A ranked series of minibinder variants against an Actinomyces GerMN domain-containing protein

Target sequence: MTSQTTPPPTDSTPSKRRGPKRRDVVFGLATALTLTGVGVRKWMRTPTPEPDTTPFADYFTGRAPVMSEPTVDTEHVSTKSWGVRTFLTLEENTPVEDAIALIQSAYTDLAANVEGLAHATLLIGWNGTGPAGEDLYTAIDVDLVRPRSELDFQCERLRVAAGLNQGAISDITIPLETDDAIAISHIEADSLPADAVLAPPAAADGTALAYEDRLGIGSTSLTISATSDVDLSGVPLDAVLAALPGGAEDPSREPIVTLDAVGPGYADGLPTIDIYEQDLSLDEAELILRAFDGAEGQHAIRLQVASPPDSEMRFLLTDGTLTQDPSWHTAEEEMADLLGRL

Starting binder sequence: MKIVNLLRHQIHLIERKYGDEAAIVVENLREALADAAEDAKDQDDPDDNPDAFHRDFIRLFTQYADDDGVSDDTIWKFQSYLTFEVHVRYLR

The predicted pose of the binder on its target:
């Protein structure tokens, strides 16, 4: 079924006045035929030949634990170079080590077939069951052209991320780029799950790892951008979540909370919590700030109230003491008022 | 148009993450998405064949970014990111 496998991705008249579209400049009146009529590259001399995808498809066809018919696509990386993308679905409940073994075997066994390619990615996904019987989706993307050390790092990221699940994680995805964070999603819950990614481990060799964990807690969207170098468990996240408007009693209020291990604008790596809700009042902001009462450590707090508009406030917490961020001058009266109430 | 909205959202996230450093790429992605969506008005609904829509979007992005001198590795990085998001989130 096309919808159940990685199908082969097999690539107006009203003027939109932003400046001329490149498509209009290069392809003129053939824009209505662009998808079919602008194969102008077909007659250009000496493009690099499109790669043969058969070796990739044949390698994975019928190879446990591959469940799907492999989908193998080619794409230009530039006018002179090609990439190959292979998409696989594995059998339900494939152990992480079996997925890793498949990746490592493919790296060795397809080595001759990736010669001359700019990239040769392998995107693998599968469904399974987590430690508490919950539905779990796992995926990993690797590039067979890159050095084995990079492939091993991707596999290590998968191994470490899989070990984080205590029964509340619903998705684990390892993106292709090693500098993009491991993506975690959680089952929706009414409270912060025990496997929320707040103090995650490094790789086995000590290399720092980055994570992006997405959680739905009541009516709140929470995103944690964590690193293995920074312990976020000192942030009083339970108390903050409890202080937010919304929840079952008012689900129309949908706060957005972002907790970053290295907050934007803090070069020295200051954990930062950003709290947004479109109708937030000064009284509600006060309740949220009180959730930090007695919190240890050092971190920044950002929030804004609905009135006046553009009222972002920034506070610093240091060992239980809240102060105005001295570098931030918007909403100074509101910040002083809130601090006076505490 | 779920695939179009998914891709528009992902382009926004790229813009937030990279800022001015990705400004050319973001413009290339937005133009490609708008042009792919415009072409689809006279053809199949993108959500009935999202693989074909995604391929056309990626082809247009690749051409526009290459025309603007975006490096091969950068083009592939964003192609791969968007293909992963579509495959993991939309087509799985």
């Amino acid at each position: 079924m096309t919808s159940q496998t990685t199908p082969p991705p097999t690539d107006s008249t009203p003027s939109k006045r932003r400046g001329p579209k490149r498509r209009d400049v290069v392809f003129g009146l053939a824009t209505a035929l662009t998808l079919t009529g602008v194969g102008v590259r077909k007659w250009m001399r000496t493009p690099t030949p499109e790669p043969d995808t058969t070796p990739f498809a044949d390698y994975f066809t019928g190879r446990a634990p591959v469940m799907s018919e492999p989908t193998v696509d080619t794409e230009h990386v530039s006018t002179k170079s090609w990439g190959v993308r292979t998409f696989l679905t594995l059998e339900e409940n494939t152990p992480v080590e079996d997925a890793i073994a498949l990746i490592q075997s493919a790296y060795t066994d397809l080595a001759a077939n990736v010669e001359g390619l700019a990239h040769a990615t392998l995107l693998i996904g599968w469904n399974g069951t987590g430690p508490a019987g919950e539905d779990l989706y796992t995926a990993i993307d690797v590039d067979l052209v890159r050095p084995r050390s990079e492939l091993d790092f991707q596999c290590e990221r998968l191994r470490v991320a899989a070990g984080l699940n205590q029964g509340a994680i619903s998705d684990i995805t390892i993106p292709l780029e090693t500098d993009d964070a491991i993506a975690i999603s959680h089952i929706e819950a009414d409270s912060l799950p025990a496997d929320a990614v707040l103090a995650p481990p490094a790789a086995a060799d000590g290399t720092a790892l980055a994570y992006e964990d997405r959680l739905g807690i009541g009516s709140t969207s929470l995103t944690i951008s964590a690193t293995s170098d920074v312990d976020l468990s000192g942030v009083p996240l339970d108390a903050v979540l409890a202080a937010l408007p919304g929840g079952a009693e008012d689900p129309s209020r949908e706060p957005i909370v972002t907790l970053d291990a290295v907050g934007p604008g803090y070069a020295d790596g200051l954990p930062t919590i950003d709290i947004y809700e479109q109708d937030l009042s000064l009284d509600e902001a006060e309740l949220i700030l009180r959730a930090f009462d007695g919190a240890e450590g050092q971190h920044a707090i950002r929030l804004q109230v609905a009135s006046p508009p553009d009222s972002e406030m920034r506070f610093l917490l240091t060992d239980g003491t809240l102060t105005q961020d001295p570098s931030w001058h918007t909403a100074e009266e509101e910040m002083a008022d809130l601090l006076g109430r505490l | 148009m779920k695939i179009v909205n998914l891709l528009r959202h992902q382009i926004h996230l790229i813009e937030r993450k990279y800022g001015d450093e990705a400004a050319i790429v973001v413009e290339n992605l937005r133009e490609a998405l708008a042009d792919a969506a415009e072409d689809a008005k006279d053809q199949d609904d993108p959500d009935d064949n999202p693989d074909a829509f995604h391929r056309d979007f990626i082809r247009l992005f690749t051409q526009y970014a290459d025309d603007d001198g975006v490096s091969d590795d950068t083009i592939w990085k964003f192609q791969s990111y968007l293909t992963f998001e579509v495959h993991v989130r939309y087509l799985r």

The site on the GerMN domain-containing protein lay mainly across a set of strands and their adjoining loops. The 92-residue binder rested its fourth helix there, with Trp76, Phe84, His87 and Val88 facing a surface that included the target's Val77, Phe87, Leu123, Tyr137 and Thr173. The other helices formed salt bridges with the target's Arg22, Arg23, Asp73 and Asp180. All structures and binding outcomes here were predicted by computation, and none was measured. Each mutant was compared with its parent, the best design up to that point.

Incorporating Arg89→Lys was predicted to leave affinity about the same. In helix 4, Arg89 had sat near the like charge of the target's Arg214. Lysine added a contact with the target's Thr173 but kept a positive charge beside Arg214, so any repulsion probably remained. The parent was kept.

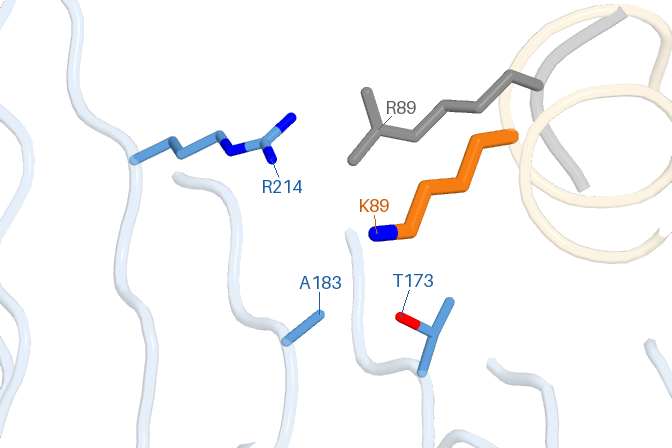
Arg89→Lys is shown with the old side chain in gray, the new one in orange, and the target's Thr173, Ala183 and Arg214 in blue. Only one of the repeated predictions is pictured each time, with dashes for its possible hydrogen bonds; the text follows the consensus of the predictions, so the two can differ.

Asp39→Ala, computed against the parent, came out flat for binding. This helix 2 position gave up a salt bridge with the target's Arg23, and the alanine only grazed the target's Val26. The binder shifted and its Glu85 paired with the target's Arg214, which may have offset the loss. The substitution was not retained.

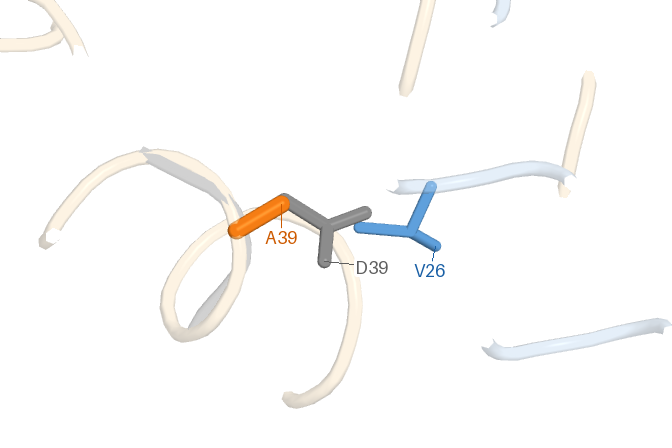
Asp39→Ala is shown near the target's Val26, with the old binder laid onto the new pose.

When Glu38→Trp was applied, modelled binding strengthened. Neither side chain at this helix 2 position made a lasting contact with the target. The pose shifted, and the binder's Tyr64 and Asp68 lost polar interactions with the target's Arg22, so the contacts did not explain the gain. This mutant became the parent.

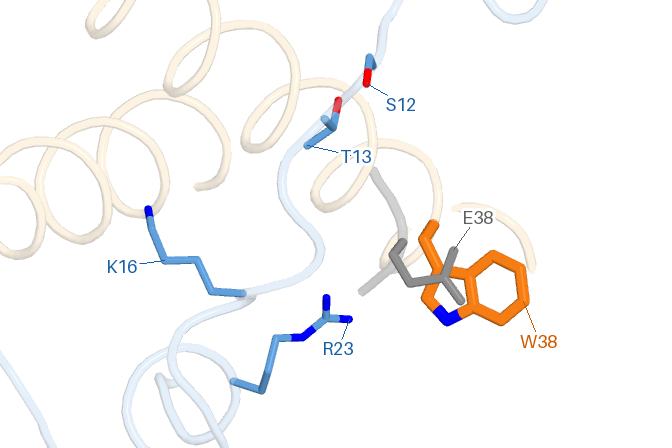
Glu38→Trp is shown with the target's Ser12, Thr13, Lys16 and Arg23.

Introducing Val88→Trp was predicted to reduce affinity sharply. The valine, in helix 4, had nestled against the target's Thr173, whereas the mutant could not be placed reliably on the target. A bulky indole probably did not fit where the helix lay close to the strands. Valine stayed.

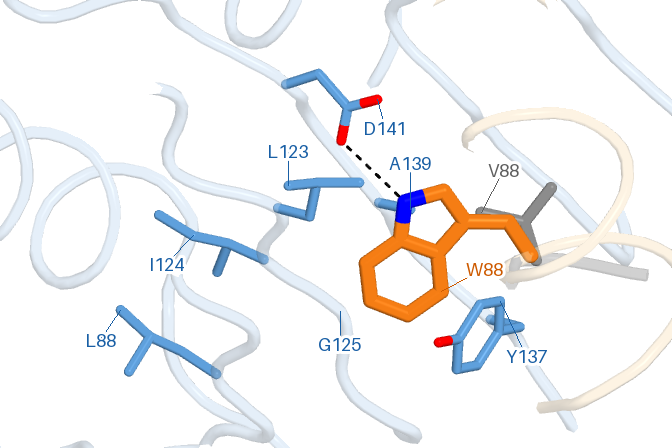
Val88→Trp is shown among target residues including Leu123, Tyr137, Ala139 and Asp141.

For Ala37→Lys together with Arg89→Ala, the computed outcome was negative for binding. Ala37, in helix 2, had no regular partner on the target, and Arg89 had been near the target's Arg214. Removing that like charge might have seemed helpful, but the mutant's placement was uncertain, leaving no contacts to explain the decline. Neither substitution could be blamed alone, and both were dropped.

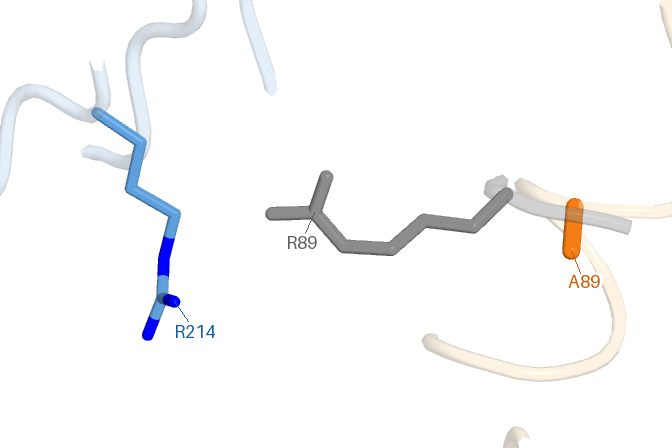
Arg89→Ala is shown with the target's Arg214.

With Arg59→Glu and Val88→Leu applied, the hold on the target was expected to weaken greatly. Arg59, in helix 3, had made no consistent contact, Val88 had touched the target's Thr173, and the mutant had no dependable bound arrangement. As with tryptophan, a larger residue at position 88 may have crowded the interface, although the charge reversal at 59 could also have contributed. The parent stood.

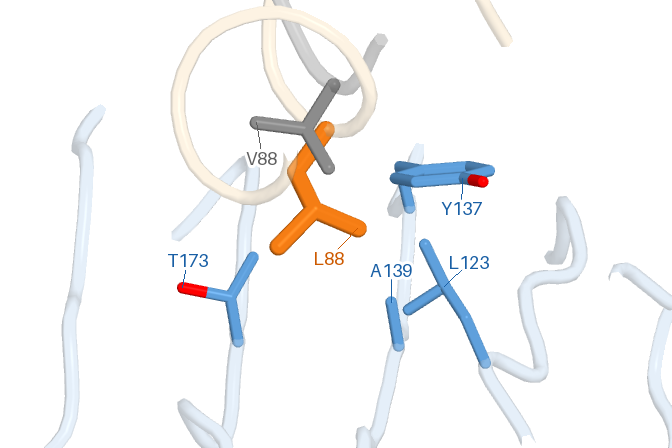
Val88→Leu is shown with the target's Leu123, Tyr137, Ala139 and Thr173.

Combining Lys17→Ala with Arg89→Ile was predicted to lower affinity by a wide margin. Lys17, in helix 1, had formed a salt bridge with the target's Asp180, which alanine could not make, while isoleucine removed the charge near the target's Arg214. No trustworthy complex emerged. The lost bridge was a plausible cause, but both mutants with an uncharged residue at 89 had fared poorly, and neither isolated its effect. The pair was discarded.

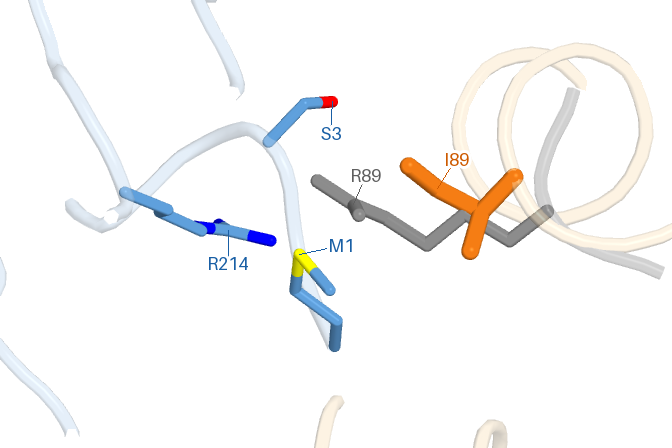
Arg89→Ile is shown with the target's Met1, Ser3 and Arg214.

Set against the parent, Arg55→Lys was computed to be positive for binding. Arg55, in helix 3, had paired with the target's Asp73 in the starting design but only brushed it in the parent. Lysine formed the salt bridge in a shifted pose, perhaps because its shorter side chain and compact charged tip suited the spacing. Lys55 was carried forward alongside Trp38.

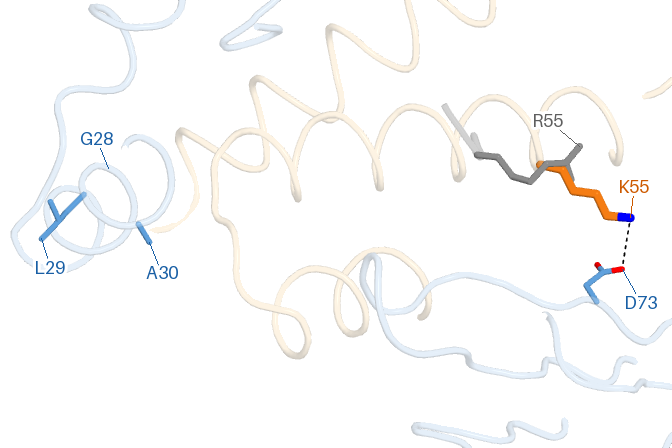
Arg55→Lys is shown with the target's Gly28, Leu29, Ala30 and Asp73.

When Lys55→Glu was applied, predicted binding weakened severely. The lysine that had paired with the target's Asp73 gave way to another acid, and the binder no longer settled into a credible position. Turning attraction into repulsion was the likely cause. The parent kept its lysine.

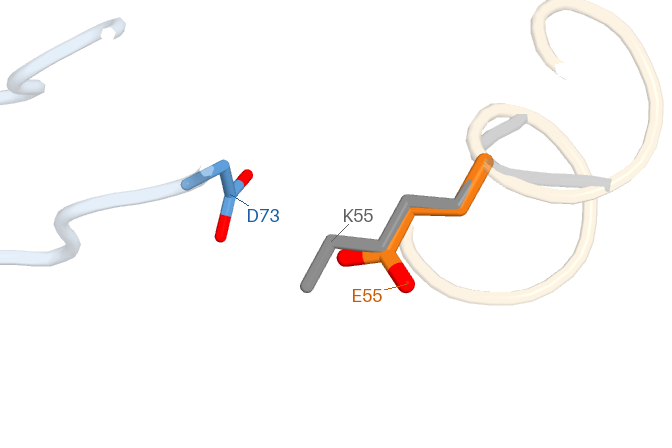
Lys55→Glu is shown beside the target's Asp73, with the mutant laid onto the earlier design's pose.

Incorporating Asp44→Gly and Ser80→Asn was predicted to boost affinity greatly. Position 44, in a loop, had no stable target contact before or after. In helix 4, Ser80 had hydrogen-bonded to the target's Arg85, and asparagine kept that bond while adding one to the target's Asp141. An amide can both accept and donate hydrogen bonds, which suited a place between a base and an acid.

As the pose shifted, the binder's Trp76 left the target's Gly83 and Arg85 and gained contacts with Glu75 and Leu176. The binder's Gln79 bonded to the target's Arg85, while Asp72 lost its hydrogen bond to the target's Ser78. The richer polar network may have helped, but neither substitution was tried alone, so the gain belonged to the pair. Both entered the parent.

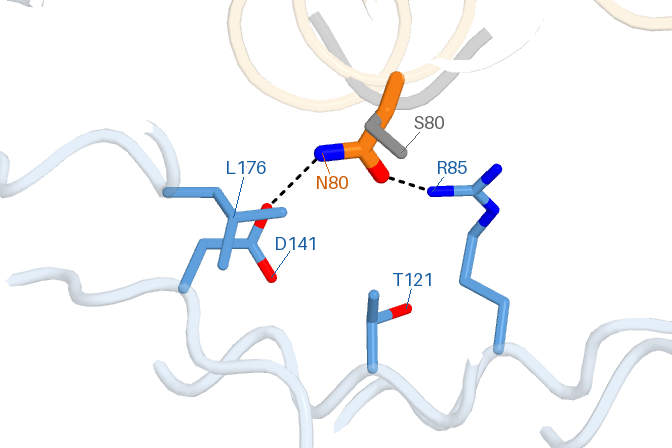
Ser80→Asn is shown with the target's Arg85, Thr121, Asp141 and Leu176.

The computed effect of Tyr81→Trp, relative to the parent, was negative for binding. The helix 4 tyrosine had skimmed the target's Asp180, and tryptophan found no steady partner. The binder moved, gaining some contacts but losing those of Trp76, Lys77 and Gln79 with the target's Glu75, Glu177 and Arg85, respectively. The larger ring may have disturbed the seating of the helix. Tyrosine was retained.

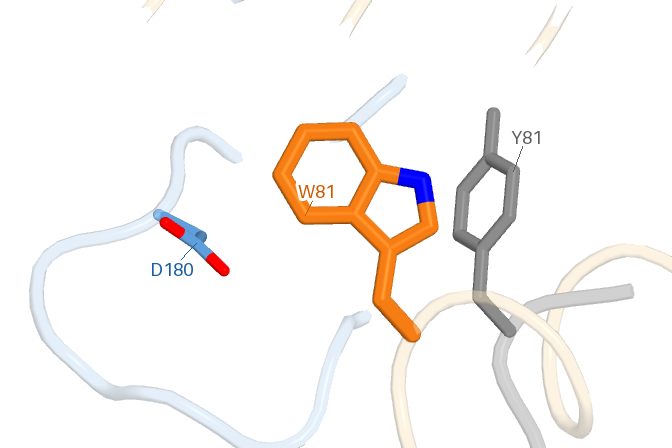
Tyr81→Trp is shown with the target's Asp180.

With Ile24→Leu in place, binding was expected to persist essentially unchanged. Although the pose shifted, neither residue at this helix 2 position engaged the target consistently, and an exchange of similar hydrophobic side chains presumably mattered little there. The parent remained as it was.

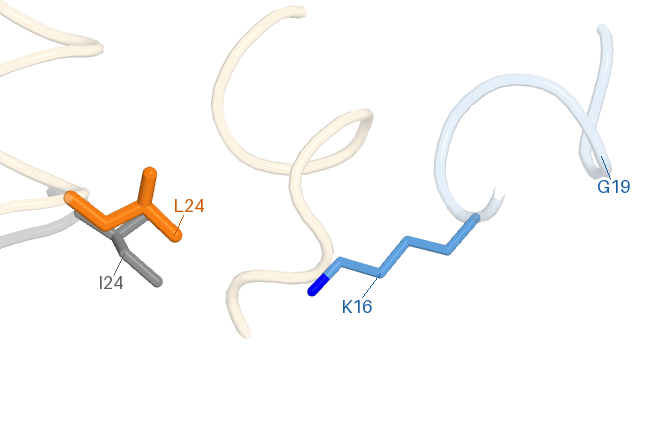
Ile24→Leu is shown with the target's Lys16 and Gly19.

Introducing Arg92→Ile was predicted to cut affinity steeply. The arginine at the binder's C terminus had lain against the target's Tyr137 and formed a salt bridge with its Asp171. Isoleucine made only glancing contact with the target's Leu123 and Tyr137, and the binder's Gln79 lost its hydrogen bonds to the target's Glu75 and Arg85. Arginine's reach and charge probably anchored this end of helix 4, and it was kept.

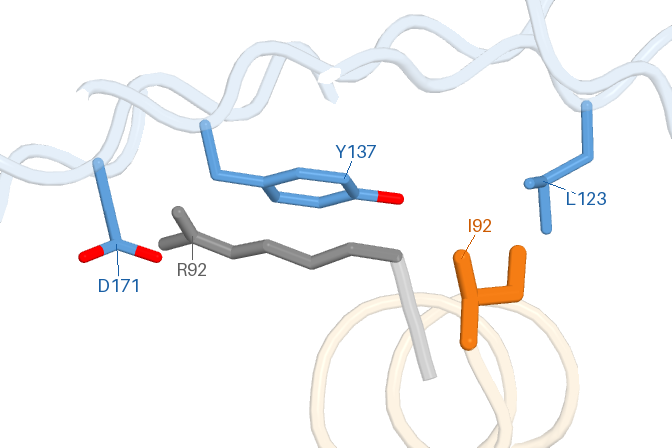
Arg92→Ile is shown with the target's Leu123, Tyr137 and Asp171.

Asp72→Lys, modelled against the parent, came out unfavorable for binding. The aspartate, early in helix 4, had rested on the target's Ser78, whereas lysine scarcely met the target's Val77 and Ser78 in a shifted pose. A short acidic side chain may have better suited both that close approach and the helix's N-terminal end. The substitution was left out.

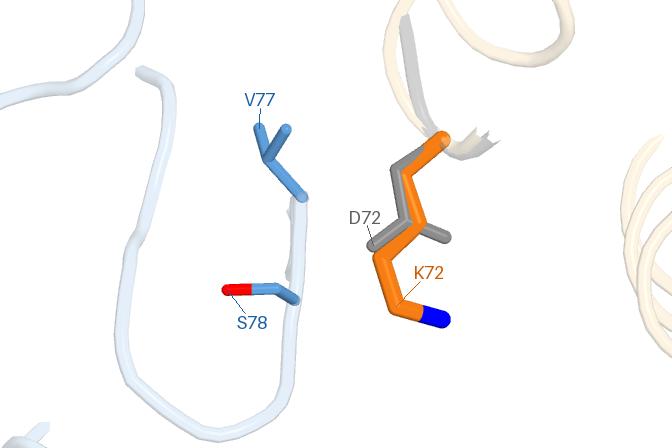
Asp72→Lys is shown with the target's Val77 and Ser78, with the old binder laid onto the new pose.

The best design overall carried Glu38→Trp, Asp44→Gly, Arg55→Lys and Ser80→Asn. It ranked far above the start in predicted binding, and its interface was modelled with confidence.

Final binder sequence: MKIVNLLRHQIHLIERKYGDEAAIVVENLREALADAAWDAKDQGDPDDNPDAFHKDFIRLFTQYADDDGVSDDTIWKFQNYLTFEVHVRYLR

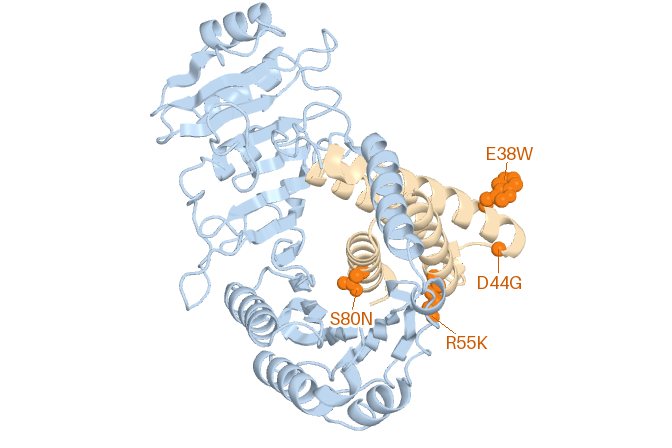
The whole final complex is shown with the target in pale blue, the binder in pale orange, and the side chains that differ from the start as orange spheres.

Taken together, the predictions favored a binder whose fourth helix lay along the target's strands, with aromatic Trp76 and Phe84 making broad contact, Thr83 and His87 beside them, and a compact valine at 88. They favored amides at binder positions 79 and 80 facing the target's Glu75, Arg85 and Asp141, although Gln79 was never varied and Asn80 arrived only together with Gly44. Around this core, the preferred design matched target acids with positive side chains: Lys55 with Asp73, Arg92 with Asp171 and, on less direct evidence, Lys17 with Asp180. Tryptophan was preferred at 38 for reasons the contacts did not reveal. The predictions argued against an acid at 55, lysine at 72, tryptophan at 81, added bulk at 88 and a short hydrophobic residue at 92, and they gave no support for removing the positive charge at 89.